# Mutating a minibinder against the transcriptional regulator SlyA

The target was the transcriptional regulator SlyA from Methanosarcinaceae, possibly a single domain of it.

Target sequence: MIKKMDEKTLSKIILLSMERDALDNVIFEQTFQKKITGKFKELSKNQPMVIKIIGIEGEIMPSTLGKYTGMEKSSLTRMVDDLEKKGIVFRKTDPEDRRKVLVSLTEKGLDCYNRLSQITTDMAEEILQFVDDNDVENFMRSLETMVKIMRKIDARKSAGTR

Starting binder: SLIEELKNIDFKKDPNYIIKLKQVFARYLNPVYEDGVPIDEDYVKEFEELKKILKEKADKLKDDPEKREEAIEVLEKYDRKYEALKEEWKKKQ

Predicted starting complex, target first:
């Protein structure tokens, strides 16, 4: 039997999620883009995000990378090709399933990842330094709870589609 | 060295420890993919040392079973990939 959600609760989740996305874009994403302007001249606009995702995962299938970025397969393939040409990533065959291709960072790619990560850390410190300690703590705890729940939802969807 | 990098990861205090752990193991395997580095006795010995260090550090997370499980899942993932690469290398010999 499928559980029926209270409409008031569902509506509030949707509205809060939309507002959080807008605020995240204004506060974090736009600031990040300004800070990297001129520092990574050979990278296209979306390549820093792709590098960060590959670095966080260690290695990743292009299909999963497309899922996380929302990019169409052909656009993602061209972007990964460009990153490979630049020596930032390389493709490898998954030894557990030779039909699968994995993308990993090269040593040059890891250097880019580390520089991008440092910029992200510096930005977060700059933004949060004026927020009182209790609000920072509550923000962190709220994010932890949200991510834990979202991981459970993602895992249930993946198991259901197998 | 990647062994030294793994030893220096603070599993308890570094919020990025899982990311760094994945990167160490992926980077250890990368030369086999990129350059065809042989999985000889020396390579096997170094990989076993990496696994040993990971297990020792994970065992110190007894107070946080979720963190310990995350670290062990990384170990198991890369051990499976390593074993598959080793089998492929043996078949080519």

All structures here were computer models, and every effect on binding was predicted from them rather than measured.

## K60S and A84I

The K60S and A84I mutations together boosted predicted affinity for the target. In the binder's fourth helix, Ala84 had touched only Pro95 of a target loop, whereas the larger Ile84 reached both Pro95 and Glu96. The binder's Lys77 also gained a salt bridge to the target's Glu59.

Position 60, in the third helix, made no lasting contact as either lysine or serine. Fuller coverage of the loop by a branched, nonpolar side chain was therefore the likelier explanation, although neither mutation was tried alone. This mutant became the current lead, with both changes carried forward.

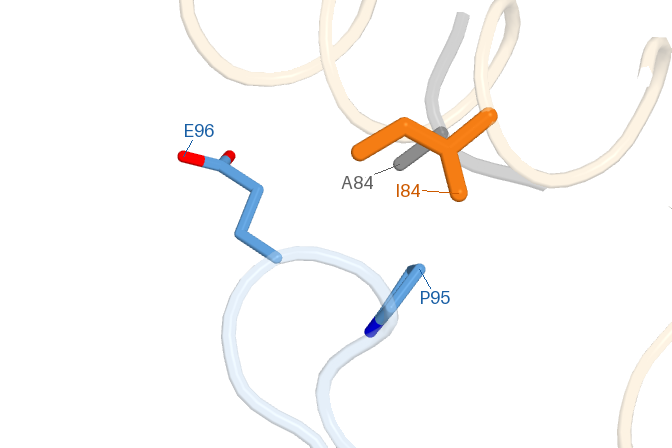
A84I is shown beside the target's Pro95 and Glu96, with the old side chain in gray, the new one in orange and target residues in blue. Each close-up shows one of several predicted models, with close polar atoms joined by dashes; a bond that most other predictions lack is treated as absent in the text.

## R27K, Y33E and K81H

Carrying R27K, Y33E and K81H, the binder formed a weaker predicted interaction than the current lead. In its second helix, Lys27 kept the salt bridge that arginine had made to the target's Glu107 but no longer lay against Leu110. Tyr33 had covered the target's Phe90, Lys92 and Pro95, and glutamate held none of them.

In the fourth helix, His81 still touched the target's Pro95 and hydrogen-bonded to Glu96, but lysine's salt bridges to Glu59, Asp94 and Glu96 were gone. A mostly neutral histidine would be a poor substitute in so acidic a patch. The binder's Asn30 also lost its hydrogen bonds, and no single mutation could be blamed.

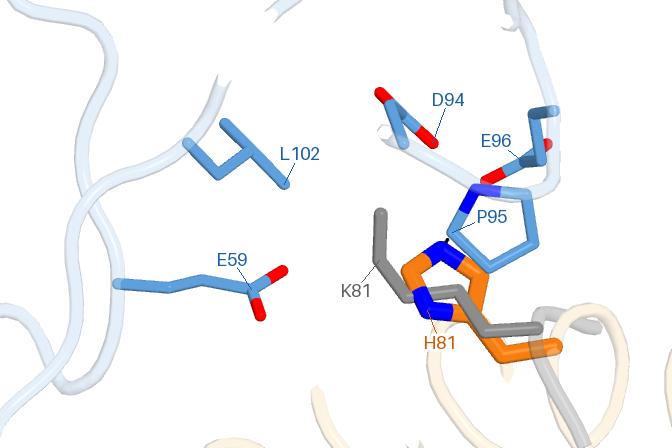
K81H is shown with the target's Glu59, Asp94, Pro95 and Glu96.

## Y33I and K77R

With Y33I and K77R, predicted affinity fell into a much lower class. The mutant could not be placed reliably on the target, so its contacts were unknown. In the current lead, the binder's Tyr33 spread over the target's Phe90, Lys92 and Pro95, while Lys77 paired with Glu59. Arginine preserved the positive charge, which cast more suspicion on the loss of the broad aromatic ring, but the two effects were not separated.

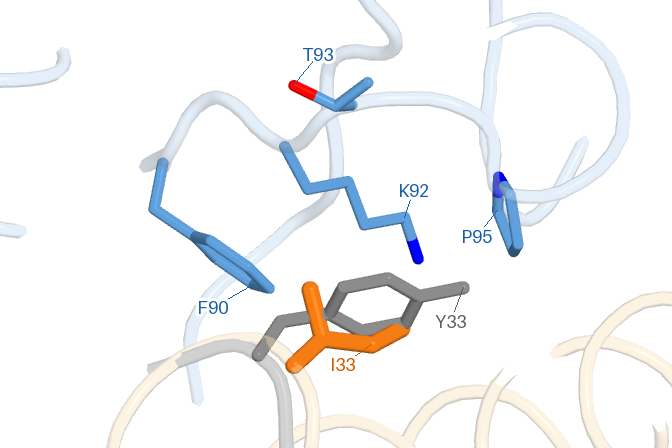
Y33I, laid onto the earlier design's pose, is shown with the target's Phe90, Lys92 and Pro95.

## R80F

After R80F, the binder was expected to bind far more loosely. Arg80, in the binder's fourth helix, had rested against the target's Glu96 and formed a salt bridge with it. With phenylalanine there, no trustworthy binding mode emerged. Because this mutation stood alone, it showed that position 80 mattered, probably because a nonpolar ring could offer the carboxylate no charged partner.

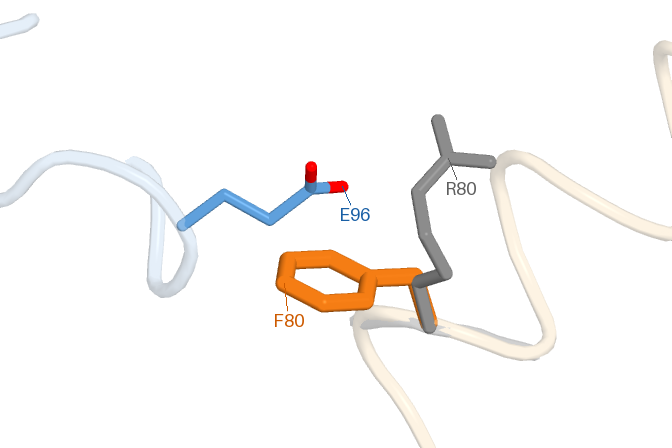
R80F, laid onto the earlier design's pose, is shown with the target's Glu96.

## L85W

L85W was flagged for a large predicted loss of affinity. Leu85, in the binder's fourth helix, had sat against the target's Pro95, but tryptophan made no stable contact and the binder shifted on the target. The damage reached the second helix, where Arg27 lost its salt bridge to the target's Glu107 and Asn30 lost its hydrogen bonds to Lys92 and the Leu105 backbone. The site seemed to need a nonpolar side chain of about leucine's size, with the indole too bulky to fit.

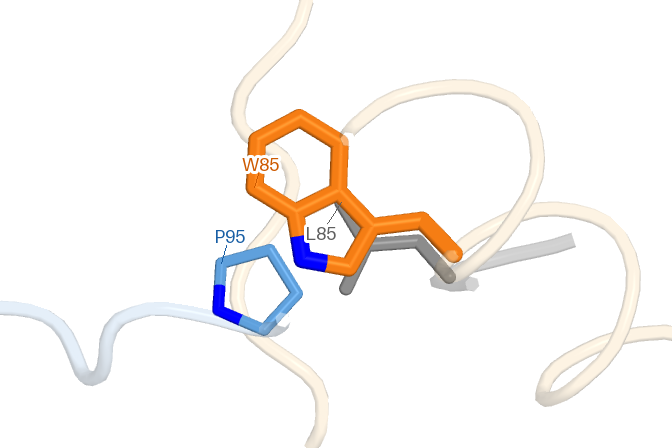
L85W is shown beside the target's Pro95.

## N30F

The N30F mutation compromised predicted affinity. Asn30, in the binder's second helix, had touched the target's Phe90 while hydrogen-bonding to Lys92 and the backbone of Leu105. Phenylalanine kept the Phe90 contact and added one with Thr106, but it could form neither hydrogen bond. The added nonpolar surface apparently did not repay the loss of well-placed polar contacts along the target's strands.

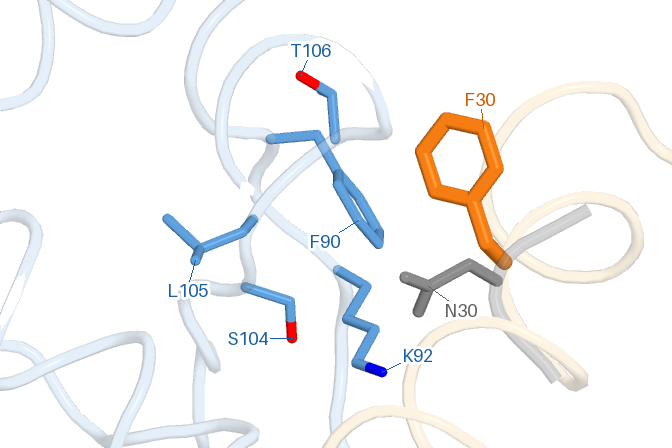
N30F is shown with the target's Phe90, Lys92, Leu105 and Thr106.

## N30D and K77S

Carrying N30D and K77S, the binder was predicted to interact far more weakly than the current lead, and its position on the target was uncertain. Aspartate has nearly the shape of the binder's Asn30, but it is charged and cannot donate a side-chain hydrogen bond, which the link to the target's Leu105 backbone may have required. Serine at binder position 77 gave up the charge and reach behind the salt bridge to the target's Glu59. Either mutation could have contributed.

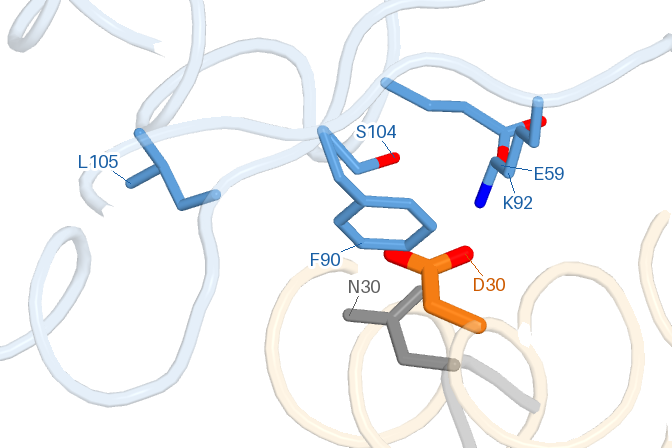
N30D, laid onto the earlier design's pose, is shown with the target's Phe90, Lys92, Ser104 and Leu105.

## Q23R, I84R and E88D

For Q23R, I84R and E88D together, predicted affinity was severely compromised. The model gave no dependable arrangement of the complex, leaving only the old contacts as a guide. The binder's Gln23, in the second helix, had hydrogen-bonded to the backbone of the target's Gly55 and touched Leu110. In the fourth helix, Ile84 had covered the target's Pro95 and Glu96, and Glu88 had paired with Arg98.

The long, charged arginines may have fitted their sites poorly, and the shorter aspartate may have fallen short of Arg98. These possibilities could not be told apart.

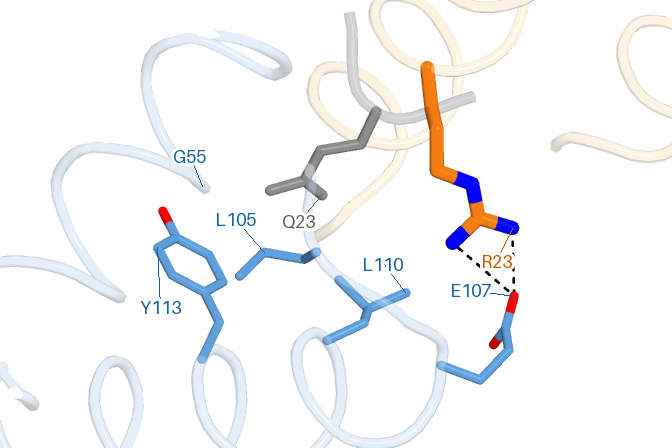
Q23R is shown with the target's Gly55, Glu107, Leu110 and Tyr113.

## N30Q, Y33M and K81N

After N30Q, Y33M and K81N, the model pointed to much looser binding. The binder's Gln30 touched the target's Phe90 and Thr106 but made neither of asparagine's hydrogen bonds, suggesting that the amide had to sit at just the right distance. Met33 kept only the target's Lys92 from the surface that tyrosine had covered. Asn81 still touched the target's Pro95 but lost the salt bridges to Glu59, Asp94 and Glu96. All three sites gave up contacts, so the loss may well have been shared.

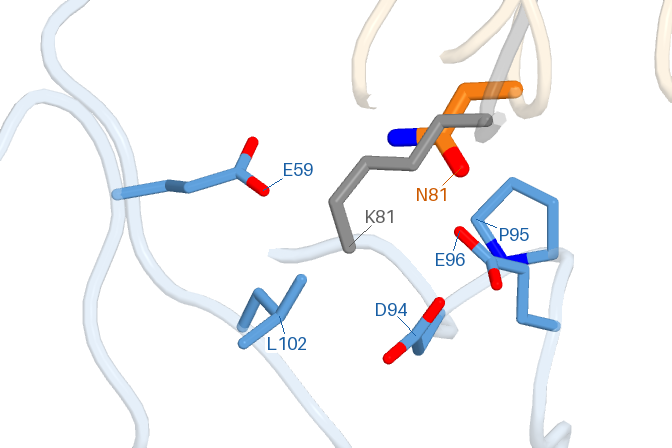
K81N is shown with the target's Glu59, Asp94, Pro95 and Glu96.

## Y78H, R80M and E88W

The combination of Y78H, R80M and E88W was flagged for a steep drop in predicted affinity, and the mutant found no convincing position on the target. All three mutations lay in the binder's fourth helix, where Tyr78 had leaned on the target's Glu59, Arg80 had paired with Glu96, and Glu88 with Arg98. Methionine and tryptophan removed the charges needed for those salt bridges. The result agreed with R80F, although it did not isolate any position.

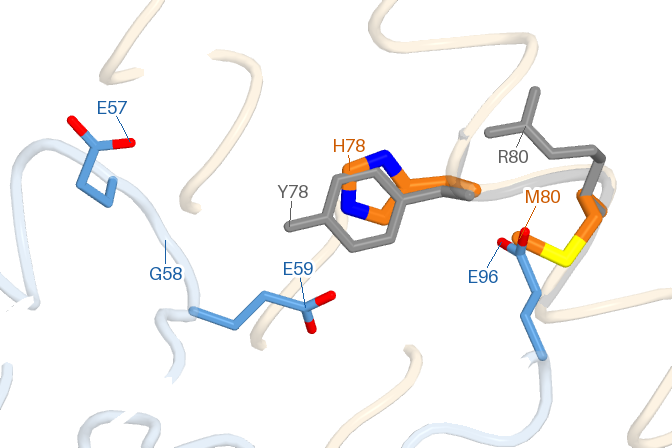
R80M and Y78H, laid onto the earlier design's pose, are shown with the target's Glu59 and Glu96.

## K22R

The K22R mutation raised predicted affinity. Lys22, in the binder's second helix, had rested against the target's Glu57. Arginine kept that contact and added a hydrogen bond to the backbone of Ile56, while the binder's Ala26 settled against the target's Gly58. The longer side chain and its guanidinium group plausibly reached a backbone carbonyl near the end of the target's helix that lysine had missed. This mutant became the current lead.

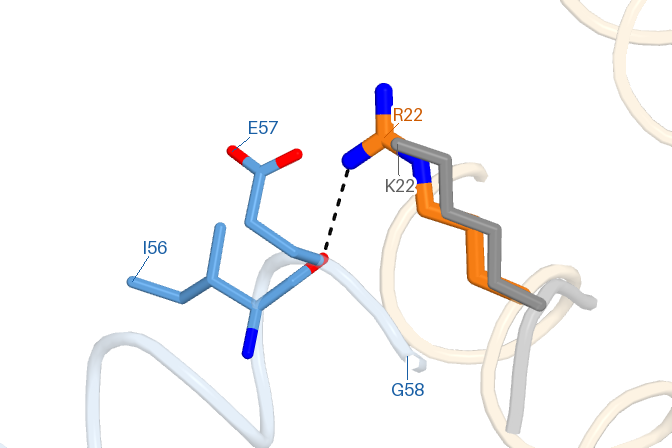
K22R is shown with the target's Ile56, Glu57 and Gly58.

## K13N and W89Y

Carrying K13N and W89Y, the binder roughly matched the current lead in predicted strength. Position 13 lay in a binder loop and position 89 in the fourth helix, and neither had a persistent contact with the target before or after. That probably explained the lack of effect, and the mutations were not kept.

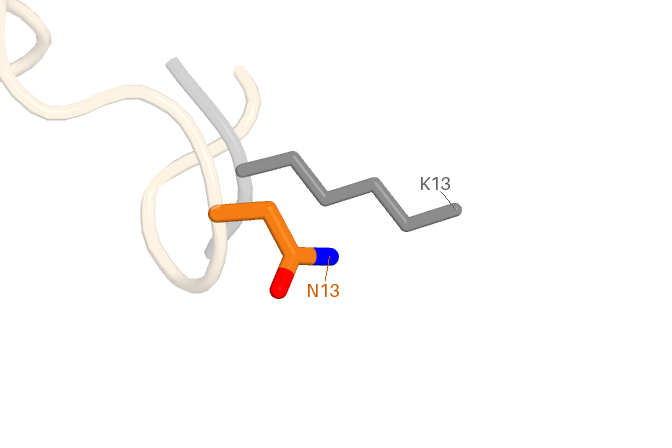
K13N is shown with no target residue close enough to be drawn.

## N30D and L85K

N30D with L85K put the binder in a far lower class of predicted affinity, with no reliable model of how it sat on the target. Aspartate again replaced the binder amide that had hydrogen-bonded to the target's Lys92 and Leu105 backbone. Lysine put a charge where the binder's Leu85 had made a nonpolar contact with the target's Pro95. Both mutants containing N30D had fared badly, but each carried a second mutation, so the case against aspartate remained indirect.

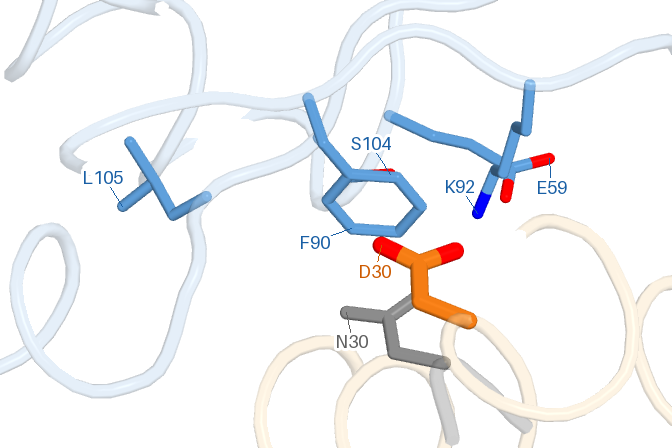
N30D, laid onto the earlier design's pose, is shown with the target's Phe90, Lys92, Ser104 and Leu105.

## Y33S

After Y33S, the binder was expected to bind more loosely. Serine kept none of tyrosine's contacts with the target's Phe90, Lys92 and Pro95. The binder's Asn30 lost its hydrogen bonds, as it had in the mutant containing Y33E, and Lys77 slipped off the target's Glu59.

New hydrogen bonds, from the binder's Ala26 backbone to the target's Lys92 and from Tyr78 to Glu59, did not compensate. This single mutation suggested that the ring both covered target surface and helped hold Asn30 in position.

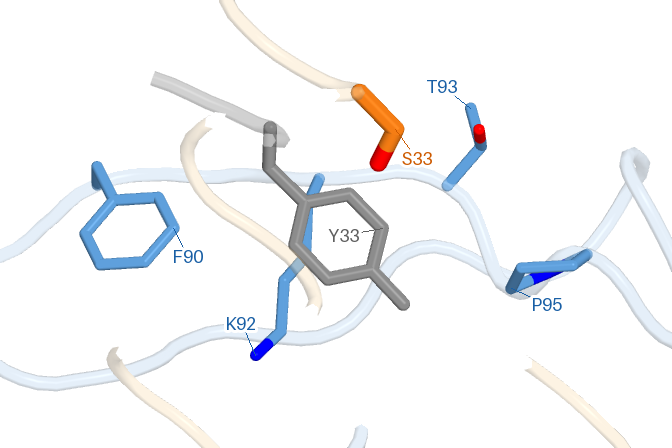
Y33S is shown with the target's Phe90, Lys92 and Pro95.

## R22K, P31K and E34Y

R22K, P31K and E34Y were together flagged for a predicted gain in affinity. All lay in the binder's second helix. Returning to Lys22 gave up the hydrogen bond to the target's Ile56 backbone but formed a salt bridge to Glu57. Tyr34 lay across the target's Phe90 and Thr106, where glutamate had reached only Phe90. Position 31 had no regular target contact either way, though removing proline may have relaxed the helix.

The binder's Asn30 gained a hydrogen bond to the target's Ser104. Against that, Tyr33 left Phe90, Lys77 drew back from Glu59, and Lys81 lost its salt bridge to Glu96. The new aromatic contact was an appealing explanation, but no mutation was isolated, and the result did not show that lysine beat arginine at position 22. The mutant became the current lead with all three changes.

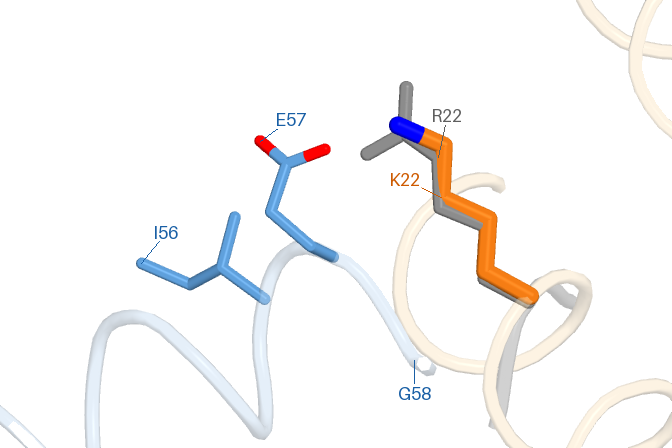
R22K is shown with the target's Ile56, Glu57 and Gly58.

## Q23M

The Q23M mutation lowered predicted affinity. Methionine at this binder position touched the target's Gly55 and Leu110, but it could not reproduce glutamine's hydrogen bond to the Gly55 backbone. The binder's Lys81 regained its salt bridge to the target's Glu96, without rescuing the mutant. Since the two side chains are similar in length, the amide was probably what the site rewarded.

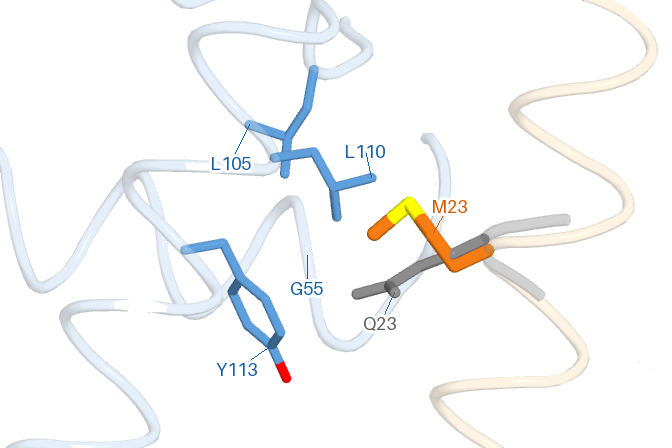
Q23M is shown with the target's Gly55, Leu110 and Tyr113.

## K77Q and L85G

Carrying K77Q and L85G, the binder formed a much weaker predicted interaction than the current lead. Binder position 77 only grazed the target's Glu59 and Glu96, whether as lysine or glutamine. Gly85, however, lost leucine's contact with the target's Pro95 and may also have loosened the fourth helix. L85G was thus the stronger suspect, consistent with the other replacements of Leu85, though the lost charge at position 77 could have contributed.

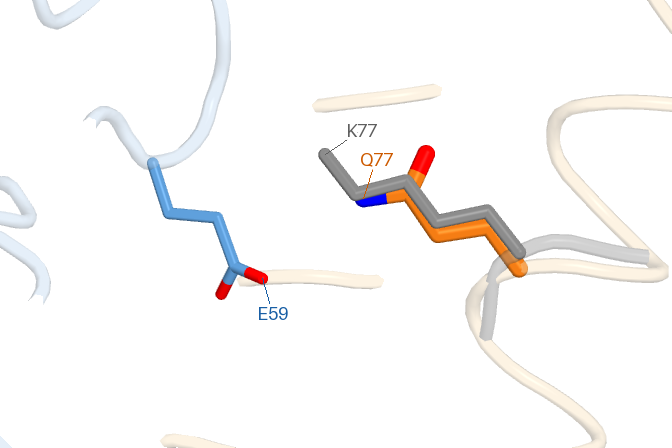
K77Q is shown beside the target's Glu59.

## The final design

The best design overall was the mutant that introduced R22K, P31K and E34Y. With position 22 back to lysine, it differed from the start by P31K, E34Y, K60S and A84I. It was predicted to bind far better than the starting binder, and its interface was modelled with confidence.

Final binder: SLIEELKNIDFKKDPNYIIKLKQVFARYLNKVYYDGVPIDEDYVKEFEELKKILKEKADSLKDDPEKREEAIEVLEKYDRKYEILKEEWKKKQ

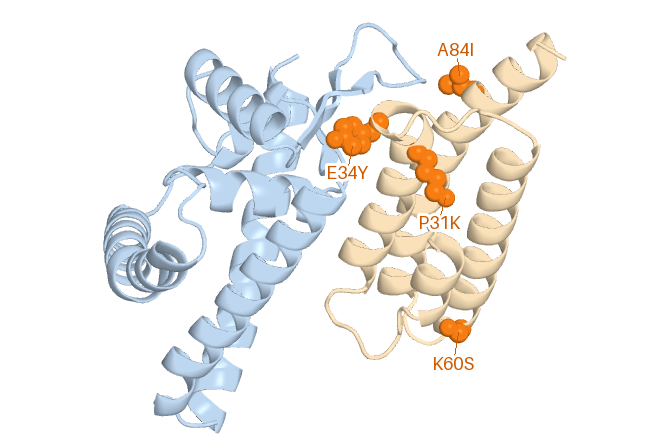
The whole final complex is shown with the target in pale blue, the binder in pale orange and the side chains that differ from the start as orange spheres.

## What the target wanted from a binder

Along the binder's second helix, the predictions favored precisely placed amides: Gln23 for the target's Gly55 backbone, and Asn30 for Lys92, Ser104 and the Leu105 backbone. They also favored an aromatic ring at position 33, over the target's Lys92 and Pro95. Tyr34, against Phe90 and Thr106, came with a gain but was never tested alone. Binder position 22 took a positive side chain beside the target's Glu57, with arginine ahead in the only direct comparison, and Arg27 paired with Glu107.

Along the fourth helix, the predictions favored medium-sized nonpolar side chains, Ile84 and Leu85, around the target's Pro95, bordered by complementary charges. The binder's Arg80 met the target's Glu96, Lys81 met Glu59 and Asp94, and Glu88 met Arg98. Of these charged residues, only Arg80 was tested alone.

The predictions argued against trading either amide for a nonpolar group, removing the ring at position 33, neutralizing the charges facing the acidic loop, or making position 85 much larger, much smaller or charged. Added bulk went with better predicted binding only where it extended an existing contact and left the key hydrogen bonds in place.